Designing a minibinder for a GNAT acetyltransferase

The target is a GNAT superfamily N-acetyltransferase from Granulicella aggregans.

Target sequence: MSSGFPVSAPIIVEDPAVLQQVGRLRILAWEADGELPSFAPRAEVWIDEHDSHAVNWVILCDGLPIAAARLCVHKRISELPDIASLIGYEDSLVPPVAAFTRLVVSPAFRGRGLSKELDGMRLAAAQEEGCRSAVVVTHVPARMRQLRAAGFRNLGESHHRTVTFAPSCVFSRDIGGVEMVPEGGDTWL

Starting binder: GLRAMLLNIIEKDPKFKKQIEEVYKIDPEEVEKIIDRTEQGIKDILKSVGLLKKKVPEELTIAAMKTILQDPLNLFFGLPASNF

Predicted starting complex, target first:
Amino acid sequence: MSSGFPVSAPIIVEDPAVLQQVGRLRILAWEADGELPSFAPRAEVWIDEHDSHAVNWVILCDGLPIAAARLCVHKRISELPDIASLIGYEDSLVPPVAAFTRLVVSPAFRGRGLSKELDGMRLAAAQEEGCRSAVVVTHVPARMRQLRAAGFRNLGESHHRTVTFAPSCVFSRDIGGVEMVPEGGDTWL
Amino acid sequence: GLRAMLLNIIEKDPKFKKQIEEVYKIDPEEVEKIIDRTEQGIKDILKSVGLLKKKVPEELTIAAMKTILQDPLNLFFGLPASNF
Repeated sequence: MSSGFPVSAPIIVEDPAVLQQVGRLRILAWEADGELPSFAPRAEVWIDEHDSHAVNWVILCDGLPIAAARLCVHKRISELPDIASLIGYEDSLVPPVAAFTRLVVSPAFRGRGLSKELDGMRLAAAQEEGCRSAVVVTHVPARMRQLRAAGFRNLGESHHRTVTFAPSCVFSRDIGGVEMVPEGGDTWL
Repeated sequence: GLRAMLLNIIEKDPKFKKQIEEVYKIDPEEVEKIIDRTEQGIKDILKSVGLLKKKVPEELTIAAMKTILQDPLNLFFGLPASNF
């Protein structure tokens, strides 16, 4: 059983310095899992153009980011982050689309339900913004199980491979009053 | 076809145009490799989607090409500066 150091509730990132620390966490967490995806920058800090108008949440331990997640809302499917991974599934995405991206949890803090808590924050914000659908891409089998428990459907394998060791799958769910706050199973990730 | 579309994206997008010009200054032969790799990446996606009897709208093809083009550019500029 993970007895963790205390962590904060999820908070919205407003300080540019904290966003930079989240950018470092994105790199470190992915490297700990084996490799960066093809769309990651080859740098120590992973920030992209979507971060300027996304909502980012962070969970802190002793003032340092140990988990983070991003919500991007788009009315046009062609503007979604990592659109290459979504090609072929666009008919299943009803705008406004909530793209759930950049979910990272430091390995030492996994198994405590942090990813589920961040999913809940993003889903609630997406509902508040009037999104009609949500989309997630993942290659991680445990994340896929978590998404299915949260009411996402597996649409199929992405036609664009971003890590060398596993295919990714595209998951979507409708937003609009049905399962607005899914009751999850295991929150491991 | 797809190559002509990709070259037009590079010419019309100031970010990609600048990045490709920077590649050319460092290693002129790498420009063709980057274009070839990007073209192949989008061809693979379209082939895979085509097996499902779906056609991809041009707008989405263009958006995907921009995303895929960034991959080899990241690799080129990151590899020489692997001092991170």

Nothing here is measured: every structure and every effect on binding is a computed prediction.

1. Problem: What's the likely effect of V49E/D71E? Solution: No real change in predicted binding. On binder helix 3, V49 rests against target I87, G88 and H159, whereas E49 finds no lasting partner. On helix 4, the longer E71 keeps the hydrogen bond to target S38 and adds one to H160. Loss and gain may cancel, and the starting design remains the current lead.

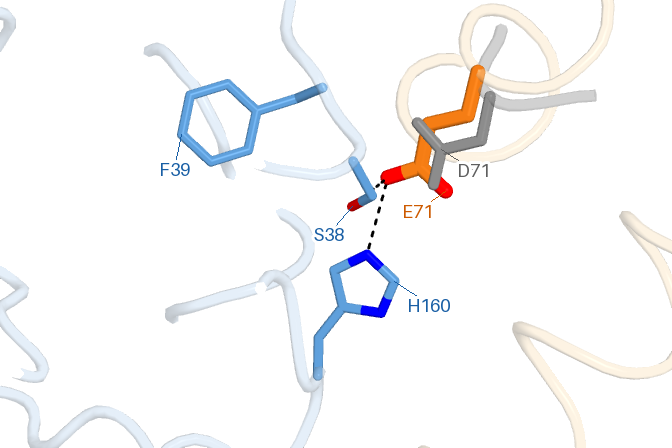
D71E near target S38, F39 and H160, with the old side chain gray, the new one orange and target residues blue. The close-ups each come from a single predicted structure, whose polar contacts are dashed; only those that persist from model to model count as bonds in the text.

2. Problem: Is A64V an upgrade? Solution: No, a predicted downgrade. Either side chain at this helix 4 position meets target A84 and I87, but with valine, binder I45 loses target I87 while binder L60 gains it. The branched side chain may crowd a snug spot.

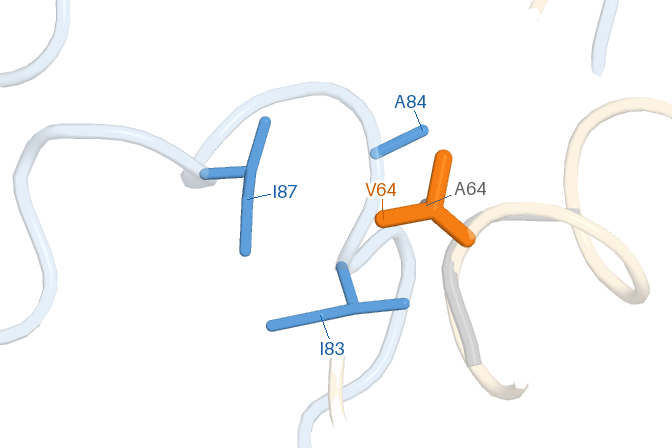
A64V beside target I83, A84 and I87.

3. Problem: Briefly, K55E/D71P and binding? Solution: Predicted to impair it. Binder loop position 55 only grazes target E90, whichever charge it carries. P71 lies against target S38 and F39 but loses aspartate's hydrogen bond to S38. Proline may also strain helix 4, though neither replacement is tested alone.

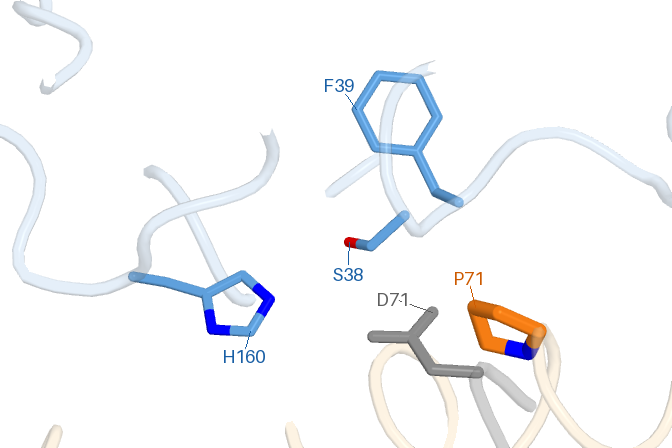
D71P with target S38, F39 and H160.

4. Problem: What's the likely effect of G78D? Solution: A loss in binding is expected. In the binder's tail loop, G78 brushes target R42, and D78 makes fuller contact. That does not explain the loss; perhaps the loop needs glycine's backbone freedom.

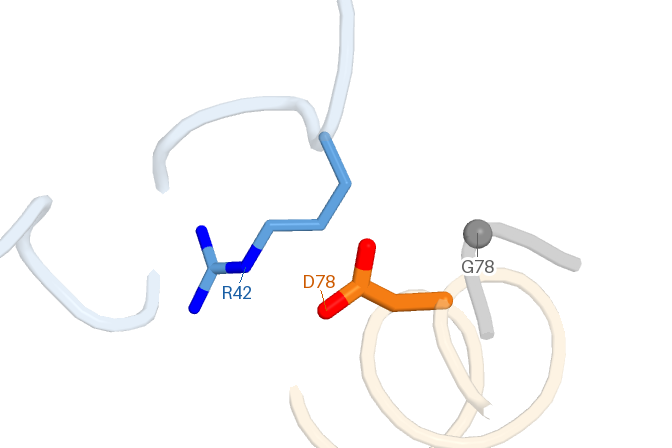
G78D next to target R42.

5. Problem: Is I45L/A64F an upgrade? Solution: No, a large predicted downgrade. In the current lead, helix 3 residue I45 nestles against target I87, H159 and H160, and binder A64 meets target A84 and I87. The variant cannot be placed reliably on the target. Phenylalanine plausibly overfills a site where even valine fares poorly, but leucine's different shape may contribute.

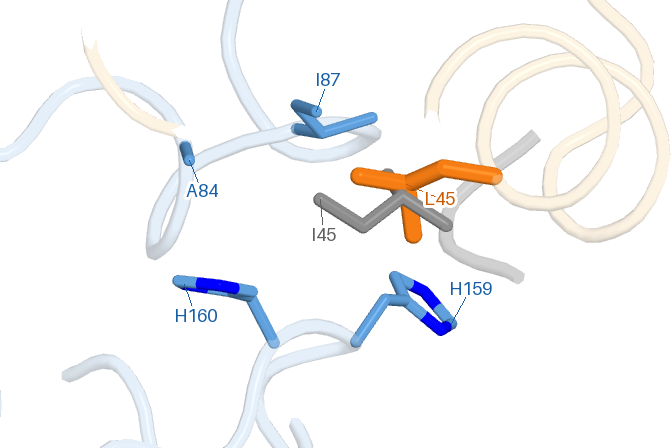
I45L among target A84, I87, H159 and H160.

6. Problem: Briefly, V49I/L60M and binding? Solution: Predicted to impair it severely. Binder I49 keeps target I87 and H159 but loses G88. On helix 4, M60 retains leucine's contacts with target I77, S78 and E90 and adds I83 and I87. These contacts do not account for the drop, and touching more of the target is no guarantee of improvement.

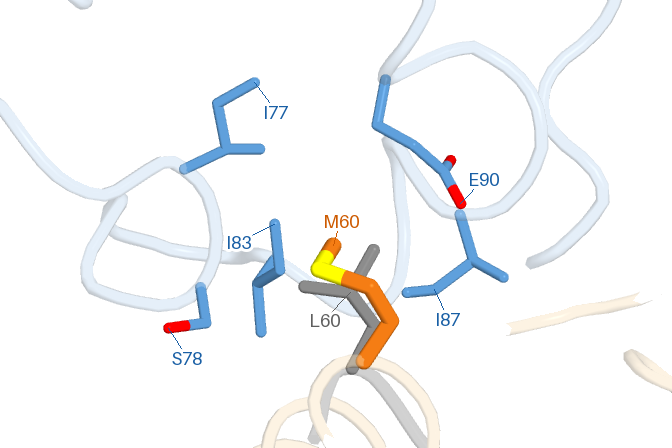
L60M with target I77, S78, I83, I87 and E90.

7. Problem: What's the likely effect of V49T/D71Q? Solution: Little change in modelled binding, although the binder shifts position. Its T49, similar in shape to valine, still meets target I87 and H159. Binder Q71 hydrogen-bonds to target H160 in place of S38. Both positions appear to accept some polar alternatives.

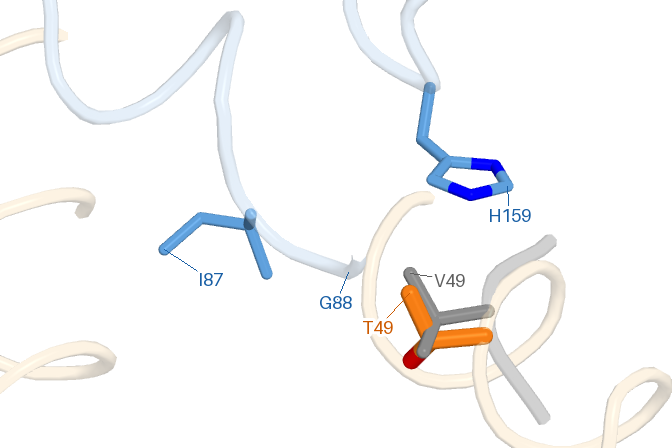
V49T beside target I87, G88 and H159.

8. Problem: Is I45M/S48V an upgrade? Solution: No, a steep predicted downgrade, with no trustworthy bound arrangement. On helix 3, valine removes the S48 hydroxyl that hydrogen-bonds to target H159, while flexible methionine replaces the branched I45 beside that same histidine. Either change could undermine this patch.

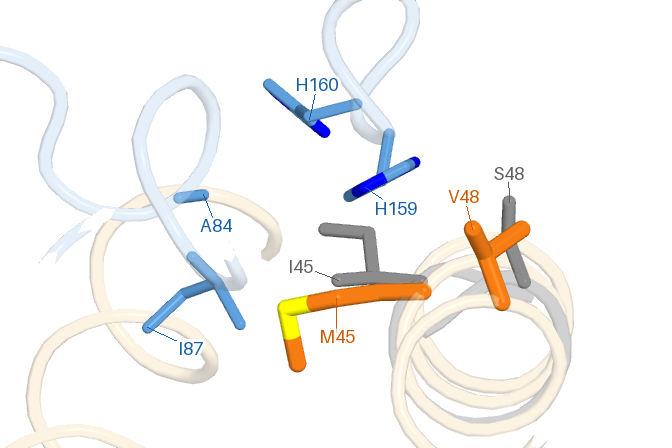
I45M/S48V near target A84, I87, H159 and H160.

9. Problem: Briefly, I45Q and binding? Solution: Predicted to impair it greatly. This replacement alone leaves the binder's placement uncertain. A polar amide is probably a poor substitute for isoleucine's compact hydrocarbon against target I87 and the H159 and H160 rings.

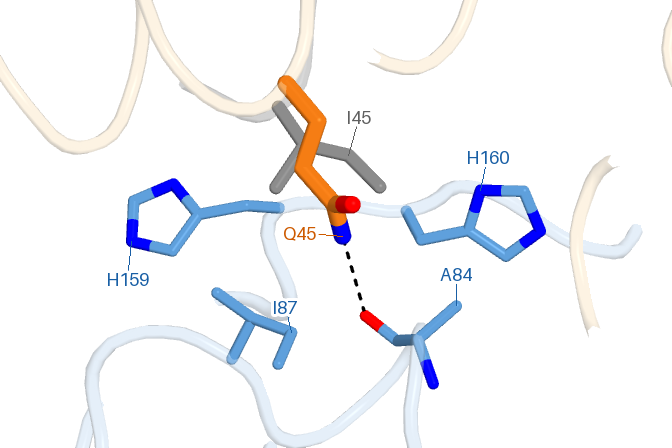
I45Q with target A84, I87, H159 and H160.

10. Problem: What's the likely effect of P72V/N74L? Solution: A predicted gain in binding, making this variant the current lead. Late in helix 4, P72 has no stable partner, whereas V72 skims target T162 and V163. Binder position 74 trades faint contacts along target S38 to R42 for packing against W46. The binder resettles: its K15 forms a salt bridge with target E49, its I45 reaches target A84, and its D71 leaves target S38 to sit near the like-charged D82. Removing proline may relax the helix, but the pair is tested only together.

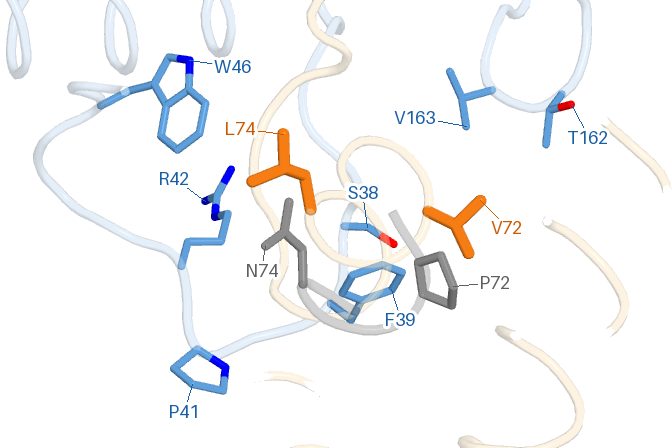
P72V/N74L with target S38, R42, W46, T162 and V163.

11. Problem: Is I68Q/L79Y an upgrade? Solution: No, a computed downgrade. On helix 4, Q68 exchanges isoleucine's packing against target A84, H160 and T162 for a hydrogen bond to H160, and binder D71 loses its own bond to that histidine. In the tail, Y79 meets target A43 and W46 as leucine does, but binder P80 loses target L36. Reduced nonpolar packing is a plausible cause.

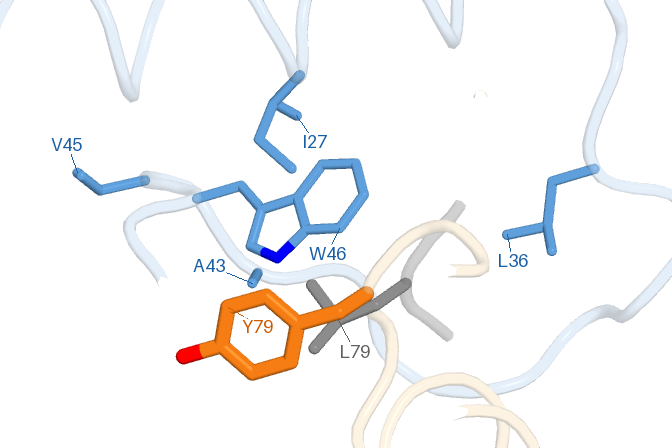
L79Y among target I27, L36, A43, V45 and W46.

12. Problem: Briefly, A81D/F84V and binding? Solution: Predicted to impair it sharply. In the current lead's tail, A81 lightly touches target V163, and the terminal F84 brushes a broad patch including target W30, E35 and R102. Neither new residue holds a contact, the binder moves, and its P80 leaves target W30 and L36. Added charge or the missing aromatic ring may unseat the tail.

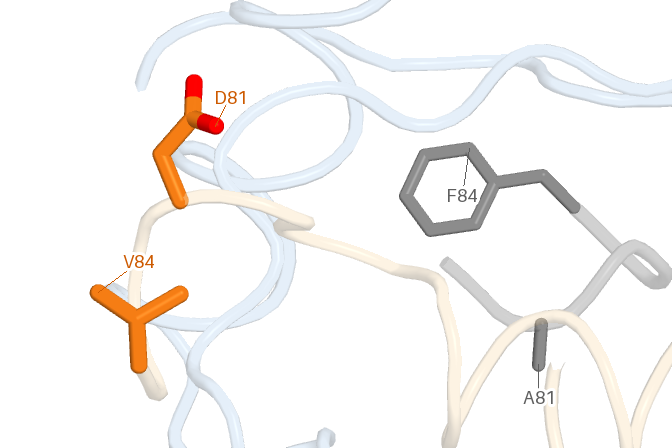
A81D/F84V, with the earlier binder superimposed on the variant's pose.

13. Problem: What's the likely effect of T67N? Solution: A gain in modelled binding, so N67 joins the current lead. On helix 4, threonine rests against target D82 and A84. Asparagine keeps those contacts, reaches target I83 and hydrogen-bonds to the backbone of I83 and A84. Closer engagement with this stretch, through packing or hydrogen bonding, probably explains the gain.

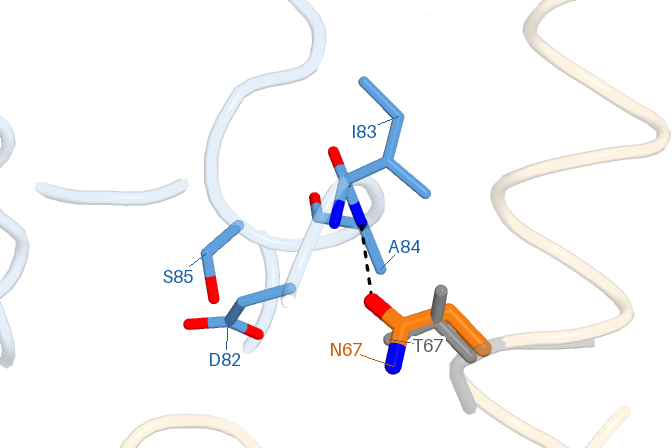
T67N beside target D82, I83, A84 and S85.

14. Problem: Is Y24E/D27E an upgrade? Solution: No, more of a predicted sidegrade, and it is not kept. These binder positions, in helix 2 and the following loop, have no persistent target contact before or after. Contacts elsewhere with target T162 and V163 drop away at little apparent cost.

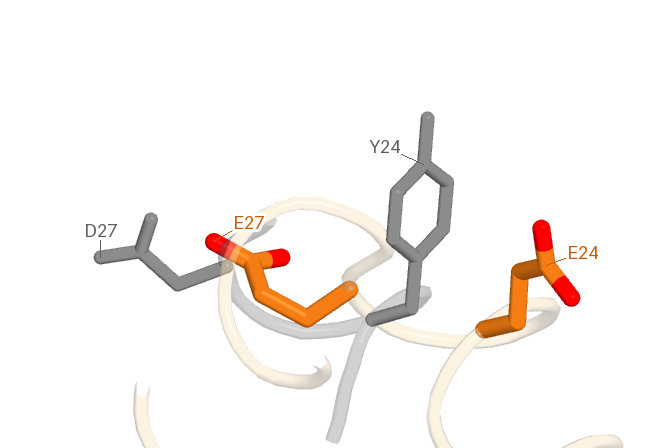
Y24E/D27E, with no target residue near enough to draw.

15. Problem: Briefly, T61I/L74N and binding? Solution: Predicted to improve it, and both replacements enter the current lead. Position 61 on helix 4 has no steady target partner in either form. Binder L74 has by now lost its hold on target W46, which the restored asparagine only grazes. The benefit seems indirect: binder G78 gains a backbone-to-backbone hydrogen bond with target A43, binder S82 bonds to target D82, and binder K54 settles against target G88.

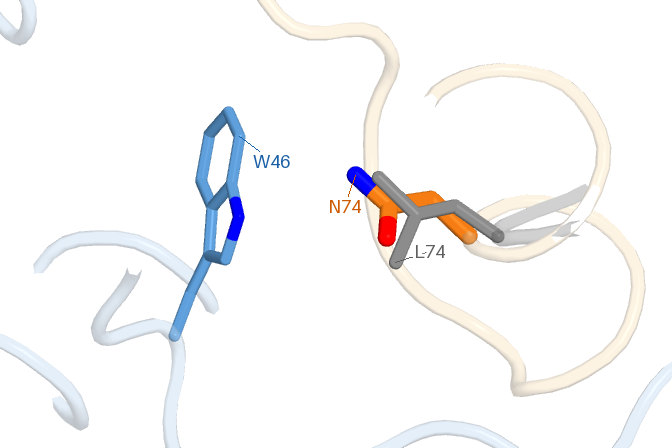
L74N next to target W46.

16. Problem: What's the likely effect of L52V/L60E? Solution: A large predicted loss in binding, with no dependable placement. L52 on helix 3 has only glancing contact with target H159, whereas binder L60 lies against target I77, S78, I87 and E90. A negative charge among isoleucines and beside a glutamate is the likelier culprit, though it is not isolated.

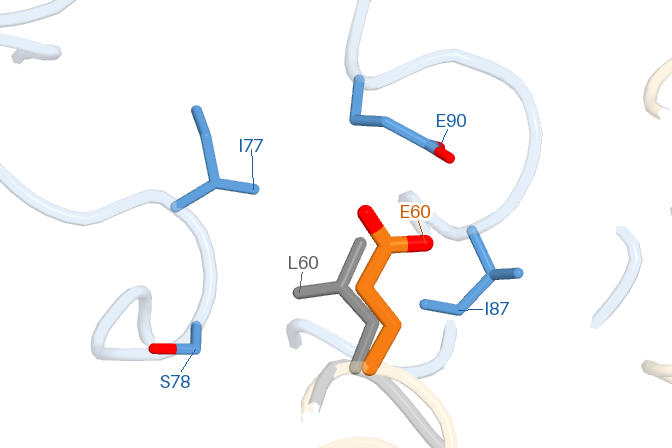
L60E, overlaid on the earlier design's pose, with target I77, S78, I87 and E90.

17. Problem: Is E59Y an upgrade? Solution: No, a sidegrade in the prediction, so E59 stays. This helix 4 glutamate forms a salt bridge with target R76 and a hydrogen bond with S78. Tyrosine merely leans on target S78, suggesting that those polar links are replaceable.

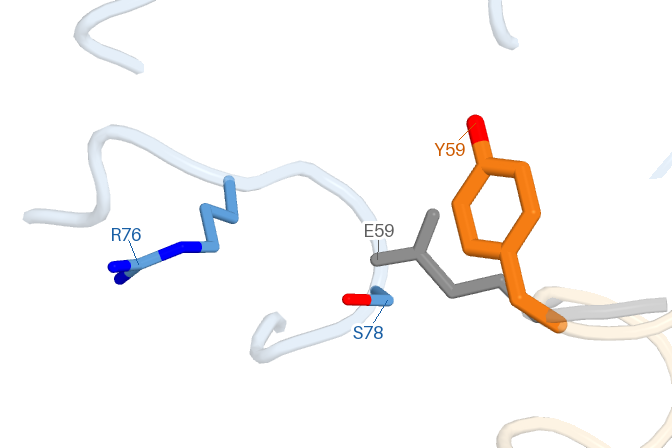
E59Y near target R76 and S78.

18. Problem: Briefly, N67V/N83T and binding? Solution: No real effect is predicted, and the current lead stands. Binder V67 loses target D82 and the backbone hydrogen bonds but still meets I83 and A84. Tail position 83 remains in loose contact with target D82, S85 and V137. Packing against target I83 may be enough, or the two replacements may offset each other.

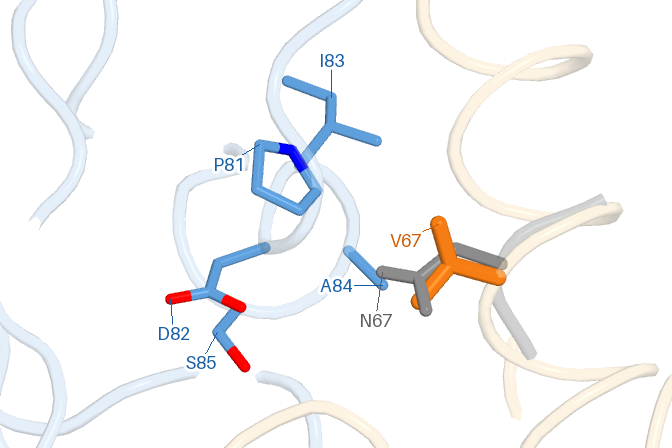
N67V with target P81, D82, I83, A84 and S85.

The best design overall is variant 15, which carries T61I/T67N/P72V and is predicted to bind far better than the start, with a confidently modelled interface.

Final binder: GLRAMLLNIIEKDPKFKKQIEEVYKIDPEEVEKIIDRTEQGIKDILKSVGLLKKKVPEELIIAAMKNILQDVLNLFFGLPASNF

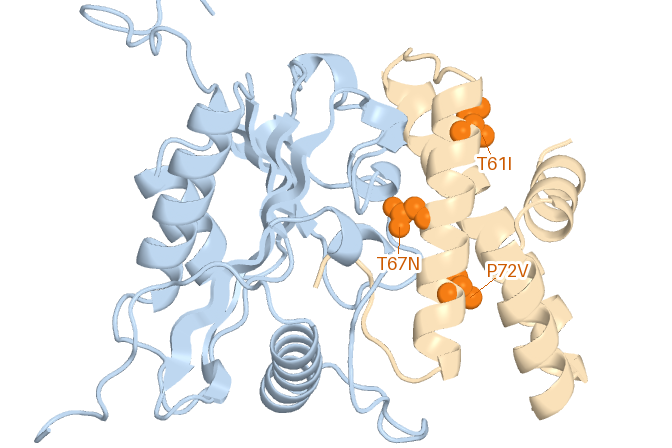
The whole final complex, with the target pale blue, the binder pale orange and side chains that differ from the start as orange spheres.

The predictions favor a binder whose helices 3 and 4 fit closely around target A84, I87, H159 and H160. On the binder, that means isoleucine at 45 and a small alanine at 64, with paired replacements also supporting leucine at 60, isoleucine at 68 and, less clearly, serine at 48. Asparagine at binder position 67 suits the target backbone at I83 and A84, although valine may serve. Binder I61 and V72 each arrive in a favorable pair, so their individual worth is unknown.

In the tail, the predictions favor glycine at 78 and nonpolar L79, P80, A81 and F84, which together cover target W30, A43, W46 and V163. Binder positions 49, 59 and 71 allow some variety. The clearest things to avoid are glutamine at 45, extra bulk at 64 and aspartate at 78. Paired results also caution against methionine or glutamate at 60, glutamine at 68, proline at 71, and charging position 81 while removing the ring at 84.